# Fitting a minibinder to a phage tail protein

How can a helical binder grip a surface that is part charged and part greasy? This site, on a phage tail protein from Cellvibrionales, sets acidic side chains and exposed backbone beside nonpolar patches on β-strands. Polar groups that give up water need new partners, while nonpolar patches need a matching shape. All structures and effects described here come from computation, not from experiment.

Target sequence: MAFATTVKLGAGTRLYFENPAEPGVYKHLANALRIGQLGTQGEFVETTPISAEVREYIGGLKTPPTKQITFNHVPGNGNYQEFLGLVDNDETLNMRADYKSGDRGDFVLVTSGRIMEDPEGNTQLQQIVFGQQSGDVSWSEV

Starting binder, 88 residues: SMSVEDKLNAARELLKNQKHLTKENIDEAQSRLKKVPGQKAAEQIETIKEVKKLIQDNTRGAAKPEDLIEIMELLSAANRQVKRRAAQ

The binder meets the site mainly through its third and fourth helices. Changes are always in the binder, and the partners they touch belong to the target. Each mutant is made from, and compared with, the best design so far.

## Glutamate 73 to phenylalanine, lysine 83 to arginine

On helix 4, Glu73 hydrogen-bonds to target Thr66 and lies against Ser112, while Lys83 bonds to the backbone of Asn89. The mutant is predicted to strengthen binding, and both changes are kept. The binder repositions, with Phe73 against target Phe44 and Gln132 and Arg83 both bonding to and resting on Asn89. Either added surface could account for the gain.

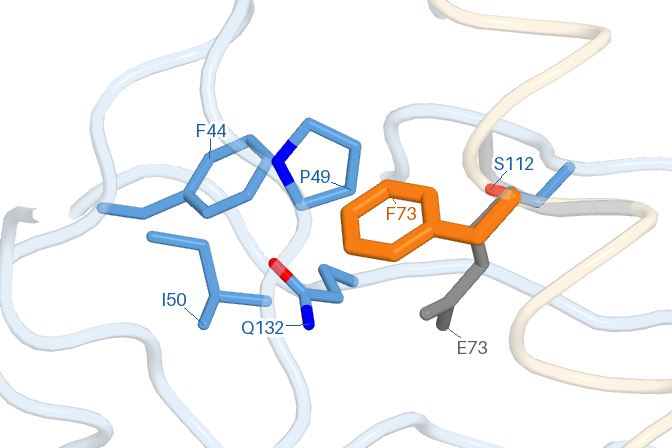
Glutamate 73 to phenylalanine near target Phe44 and Gln132, with the old binder laid onto the new pose, the old side chain gray, the new one orange and target residues blue. In every panel, a dashed line is a polar contact in that particular model; a bond that most other predictions lack is treated as absent in the text.

## Glutamate 5 to alanine, glutamate 70 to lysine

Glu5, on helix 1, has no lasting partner. Glu70, on helix 4, touches target Ile50 and Val54 and bonds to the Ser51 backbone. The calculation strongly disfavors the pair and finds no reliable docking. Losing the Glu70 contacts may matter, but so may the change at position 5.

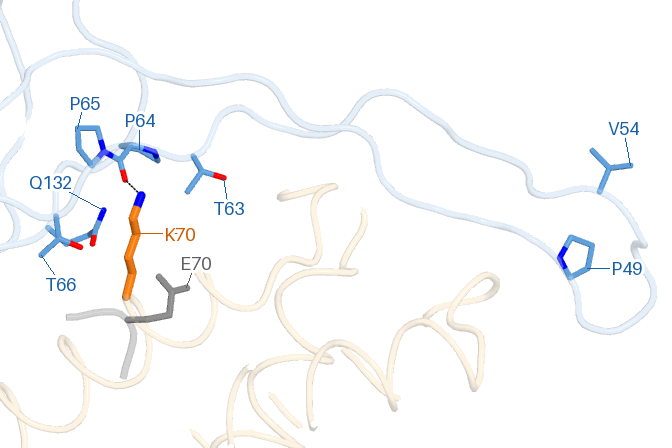
Glutamate 70 to lysine, with target Val54, Thr63 and Thr66.

## Lysine 7 to tyrosine, serine 76 to lysine

Lys7, on helix 1, is away from the interface, whereas Ser76, on helix 4, nestles against target Asp90 and Ser112 and hydrogen-bonds to Asp90. This mutant is predicted to be very damaging, leaving no dependable complex. Despite its attractive charge, lysine may be too long for the space serine fills.

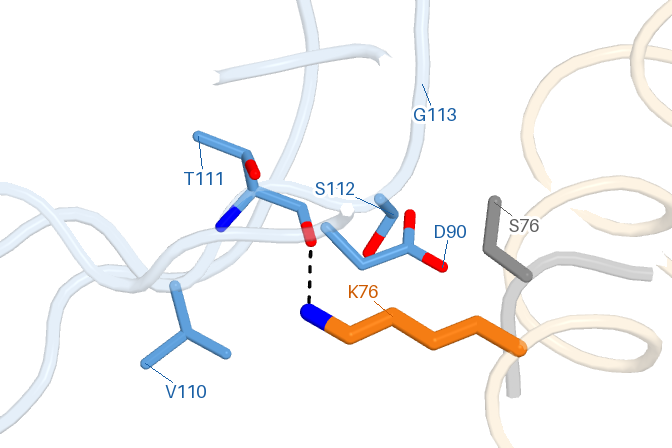
Serine 76 to lysine, with target Asp90 and Ser112.

## Glutamate 5 to alanine, glutamate 70 to leucine

Again Glu5 has no partner, and Glu70 meets target Ile50, Ser51 and Val54. The changes are expected to hurt badly, and the binder's placement becomes uncertain. Neither leucine nor lysine can accept glutamate's backbone hydrogen bond, but both mutants also carry Ala5, so the cause stays open.

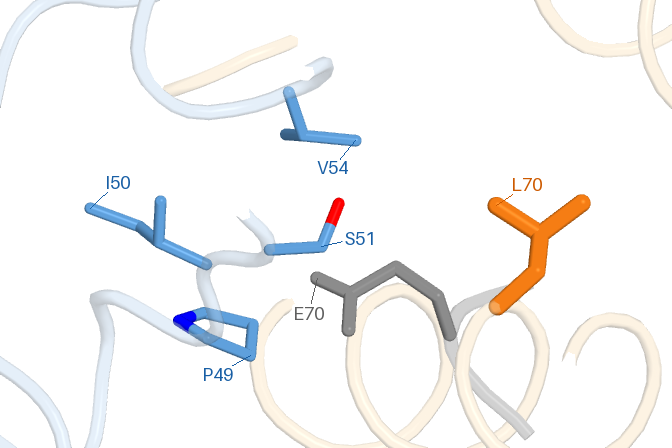
Glutamate 70 to leucine, laid onto the earlier pose, with target Ile50, Ser51 and Val54.

## Lysine 52 to alanine, methionine 72 to lysine

Lys52, on helix 3, forms a salt bridge with target Asp90. Met72, on helix 4, grazes Ser112, Gly113 and Arg114. The mutant is predicted to weaken binding severely, and no trustworthy arrangement emerges. It removes a charge pair and puts a positive charge near target Arg114, and either could be costly.

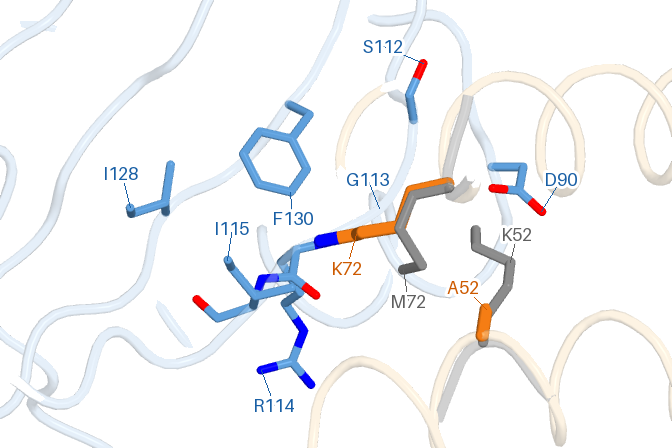
Methionine 72 to lysine and lysine 52 to alanine, laid onto the earlier pose, with target Asp90, Arg114 and Phe130.

## Lysine 7 to glutamine, asparagine 79 to glutamate

Lys7 holds nothing on the target, while Asn79, on helix 4, hydrogen-bonds to Asp90. The pair is predicted to be very harmful, with no convincing fit. Repulsion between the new carboxylate and target Asp90 is the likely reason.

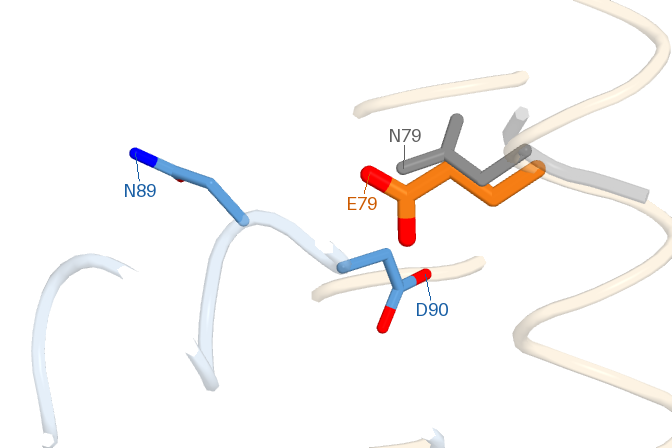
Asparagine 79 to glutamate, with target Asn89 and Asp90.

## Serine 1 to histidine, lysine 52 to asparagine, phenylalanine 73 to tyrosine, serine 76 to asparagine

Ser1 is free at the chain's start. Lys52 and Ser76 both engage target Asp90, and Phe73 rests on Phe44 and Gln132. This combination is strongly disfavored by the calculation, which cannot settle on a complex. Disturbing the partners of Asp90 is a plausible cause, though no change is isolated.

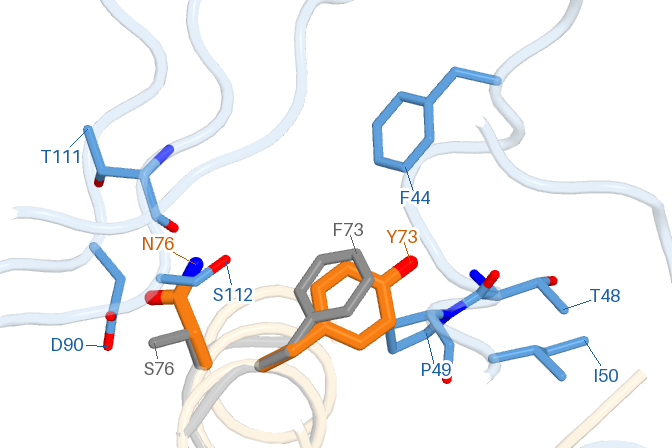
Serine 76 to asparagine and phenylalanine 73 to tyrosine, laid onto the earlier pose, with target Phe44, Asp90 and Ser112.

## Aspartate 6 to glutamate, asparagine 79 to arginine

Asp6, on helix 1, lacks a partner, and Asn79 bonds to target Asp90. The mutant is predicted to be advantageous and becomes the best design so far. Glu6 stays clear of the target, while Arg79 forms a salt bridge with Asp90 and bonds to both the side chain and backbone of Asn89. Binder Met72 also reaches target Phe130, although binder Lys49 loses its bond to Asn89. Together with the glutamate result, this suggests that position 79 suits a positive charge.

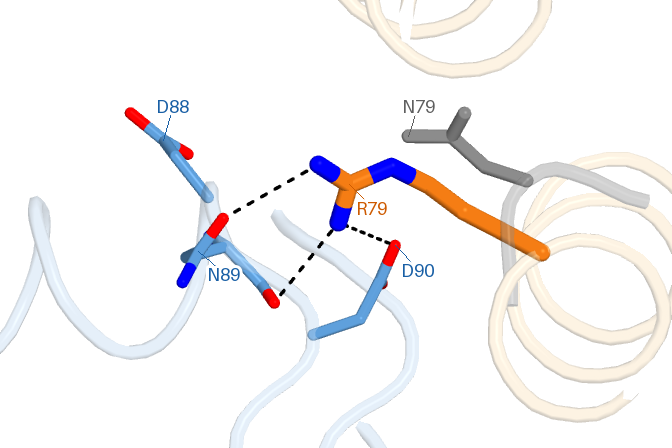
Asparagine 79 to arginine, with target Asp88, Asn89 and Asp90.

## Glutamate 13 to methionine, lysine 52 to asparagine

Glu13, on helix 1, leans on target Tyr57, and Lys52 pairs with Asp90. A large weakening of binding is predicted, with no credible docking. Every mutant lacking Lys52 has fared this way, which implicates its salt bridge, though each carries other changes.

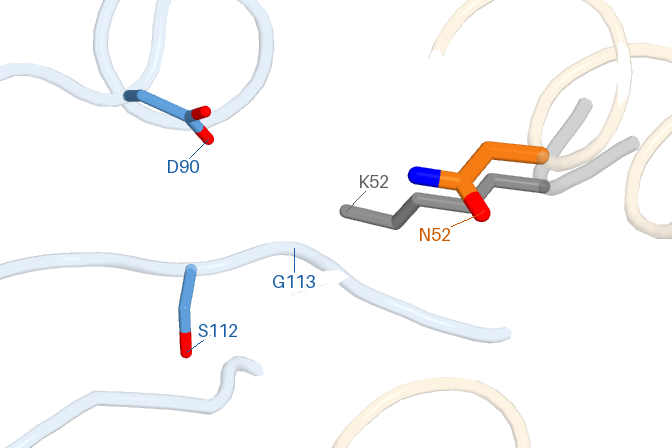
Lysine 52 to asparagine, with target Asp90, Ser112 and Gly113.

## Glutamate 13 to arginine, glutamine 56 to tryptophan

Glu13 touches target Tyr57, and Gln56, on helix 3, lies along Arg114. These changes are expected to hurt. Trp56 spreads across target Arg114, Ile115 and Met116, but Arg13 lets go of Tyr57. That loss may outweigh the added surface, or the large ring may fit awkwardly.

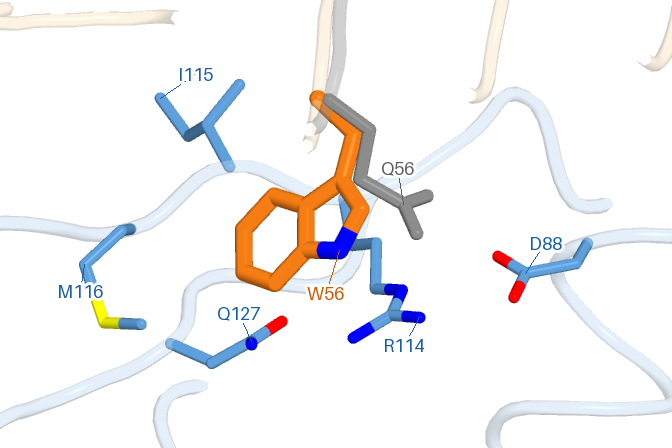
Glutamine 56 to tryptophan, with target Arg114, Ile115 and Met116.

## Aspartate 27 to alanine, glutamine 39 to methionine, glutamate 70 to lysine, methionine 72 to phenylalanine

Asp27, on helix 2, and Gln39, in a loop, are off the interface. Glu70 now only brushes target Ile50 and Ser51, and Met72 touches Phe130. The calculation favors this mutant, and all four changes carry forward.

The binder resettles, with Lys70 against target Thr63 and Phe72 over Gly113, Ile115 and Phe130, while Ala27 and Met39 remain uninvolved. Glycine's lack of a side chain probably leaves room for the ring. Lys70 appeared earlier in a disfavored mutant, but here Ala5 is absent and Glu70 has less to lose.

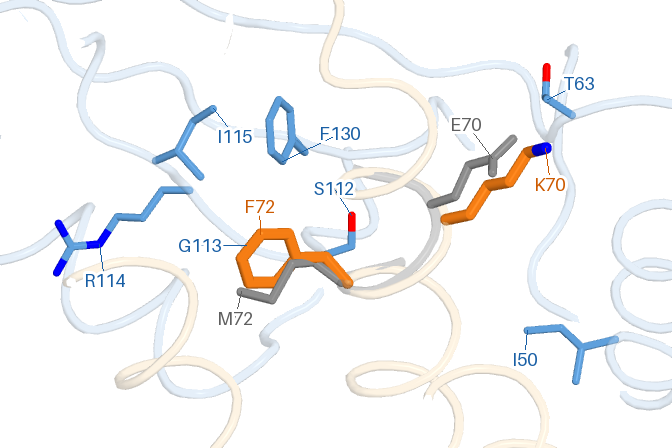
Methionine 72 to phenylalanine and glutamate 70 to lysine, with target Thr63, Gly113, Ile115 and Phe130.

## Serine 1 to alanine, glycine 61 to histidine, proline 65 to methionine, arginine 80 to asparagine

In the loops, Ser1 skims target Arg55, Gly61 skims Asp118, and Pro65 skims Ile115 and Phe130. Arg80, on helix 4, forms a salt bridge with Glu46 and bonds to the backbone of Asp90 and Thr111. The set is predicted to be tolerated, with no clear gain, and is not kept. Asn80 retains only the Asp90 backbone bond. Met65 settles on target Phe130 and binder Lys52 gains a bond to the Ser112 backbone, perhaps compensating.

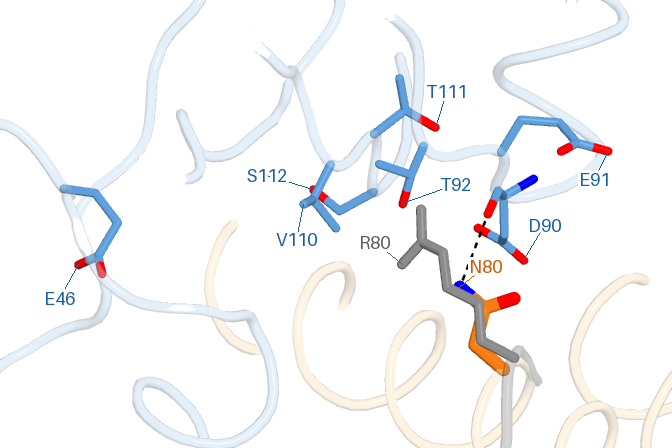
Arginine 80 to asparagine, with target Glu46, Asp90 and Thr111.

## Lysine 70 to glutamate, phenylalanine 73 to proline

Lys70 rests on target Thr63, and Phe73 now lies against Pro64 and Gln132. The mutant is predicted to weaken binding. Glu70 finds no partner, Pro73 meets target Tyr57 and Ser112, and the displaced binder loses the contact between Phe72 and target Ile115. Proline, lacking a backbone NH, may distort helix 4.

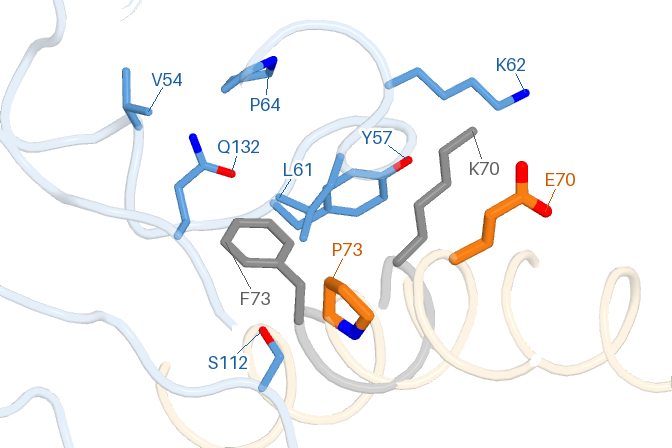
Phenylalanine 73 to proline and lysine 70 to glutamate, with target Tyr57, Pro64 and Ser112.

## Leucine 8 to alanine, lysine 70 to glutamine, phenylalanine 72 to leucine, phenylalanine 73 to histidine

Leu8, on helix 1, has no target partner. Lys70 touches Thr63, Phe72 covers Gly113, Ile115 and Phe130, and Phe73 meets Pro64 and Gln132. Together the changes are predicted to be harmful. The binder moves, Gln70 only grazes Thr63, Leu72 keeps just Ile115, and His73 bonds to Ser112 while touching Gln132. Looser packing could be responsible, as could an effect of Ala8 on the binder's own fold.

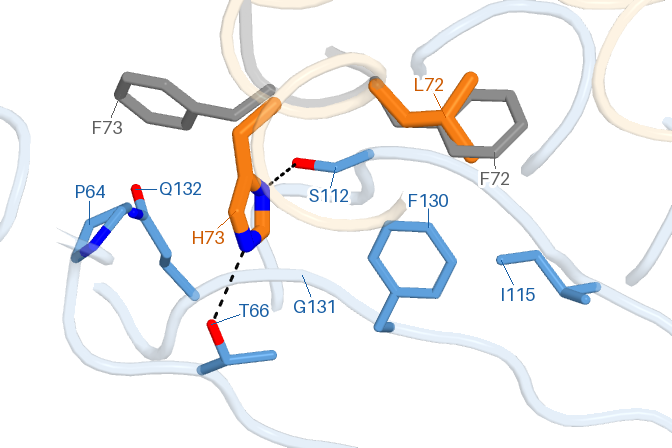
Phenylalanine 73 to histidine and phenylalanine 72 to leucine, with target Ser112, Ile115 and Gln132.

## Arginine 80 to glutamine, arginine 83 to tyrosine

Arg80 links target Glu46, Asp90 and Thr111, while Arg83 bonds to the backbone of Asn89 and Asp90. The calculation disfavors this pair by a wide margin. Gln80 keeps only the Asp90 backbone bond, Tyr83 makes no lasting contact, and binder Arg79 loosens its hold on Asn89. Since the Asn80 mutant was tolerated, the likelier cause is losing Arg83, or both arginines at once.

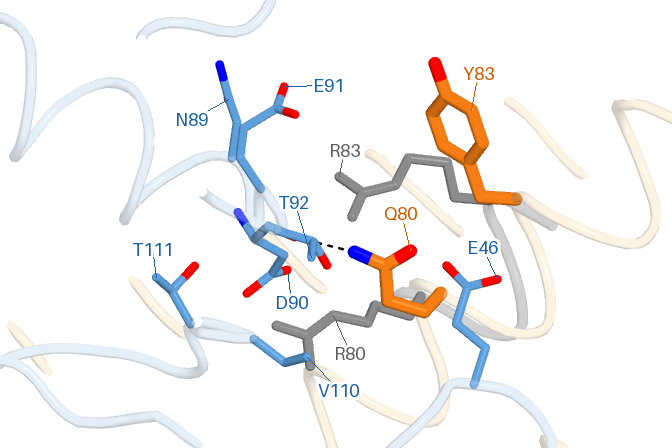
Arginine 80 to glutamine and arginine 83 to tyrosine, with target Glu46, Asn89 and Asp90.

## Lysine 49 to glutamine, arginine 80 to proline

Lys49, on helix 3, lies against target Asp88, and Arg80 ties together Glu46, Asp90 and Thr111. This mutant is expected to hurt greatly. Gln49 merely brushes Asp88 and Asn89, Pro80 has no partner, and as the binder shifts, Arg83 loses its bonds to the target backbone. Proline probably disrupts the helix that aligns the arginines.

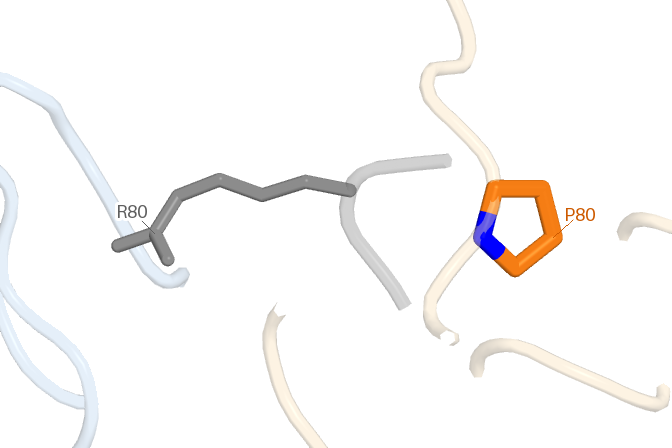
Arginine 80 to proline, with the old binder laid onto the new pose and no target residues drawn.

## Phenylalanine 72 to leucine, phenylalanine 73 to alanine

Phe72 covers target Gly113, Ile115 and Phe130, and Phe73 meets Pro64 and Gln132. Removing both rings is predicted to be harmless but no better, so the changes are not kept. Leu72 holds Ile115 and Ala73 just reaches Ser112. New hydrogen bonds, from binder Gln56 to the Arg114 backbone and from binder Arg80 to Thr111, may offset the lost packing. Leu72 alone therefore seems unlikely to explain the decline of the earlier mutant containing it.

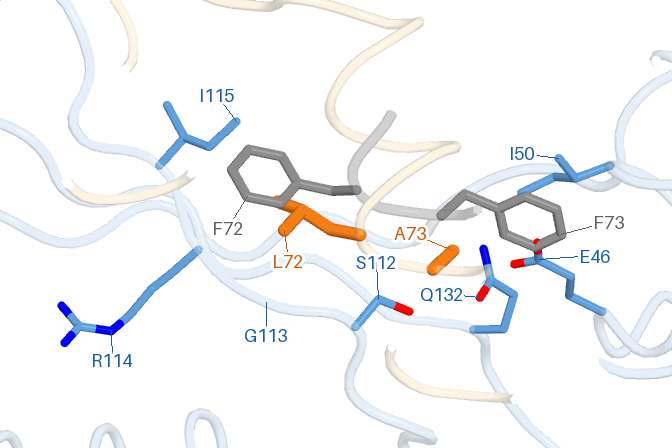
Phenylalanine 72 to leucine and phenylalanine 73 to alanine, with target Ser112, Ile115 and Gln132.

## The final design and what the target wants

The best design overall carries Glu6, Ala27, Met39, Lys70, Phe72, Phe73, Arg79 and Arg83. It is predicted to bind far better than the start, with a confidently modelled interface.

Final sequence: SMSVEEKLNAARELLKNQKHLTKENIAEAQSRLKKVPGMKAAEQIETIKEVKKLIQDNTRGAAKPEDLIKIFFLLSAARRQVRRRAAQ

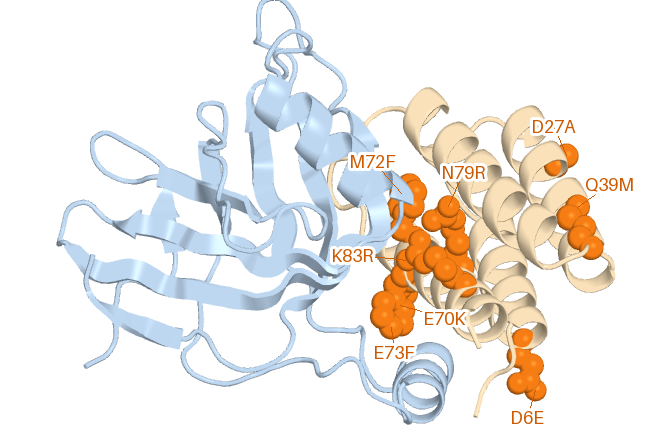
The final complex, with the target pale blue, the binder pale orange and side chains that differ from the start as orange spheres.

The predictions favor positive charges and hydrogen-bond donors around target Asn89 and Asp90. Binder Lys52 and Arg79 pair with Asp90, Arg83 holds the neighboring backbone, and a small polar Ser76 fits between Asp90 and Ser112. Arg80 adds a salt bridge to target Glu46, though asparagine can stand in alongside other changes.

Beside this cluster, the predictions favor nonpolar cover for target Ile115 and Phe130 from binder Phe72 and Ile69, with Phe73 against Pro64 and Gln132 and Lys70 against Thr63. The rings are dispensable, since leucine at 72 with alanine at 73 does about as well.

With the caution that every mutant combines changes, the predictions argue against an acid at binder position 79, a larger side chain at 76, lysine at 72, proline within helix 4, and giving up Lys52 or both Arg80 and Arg83.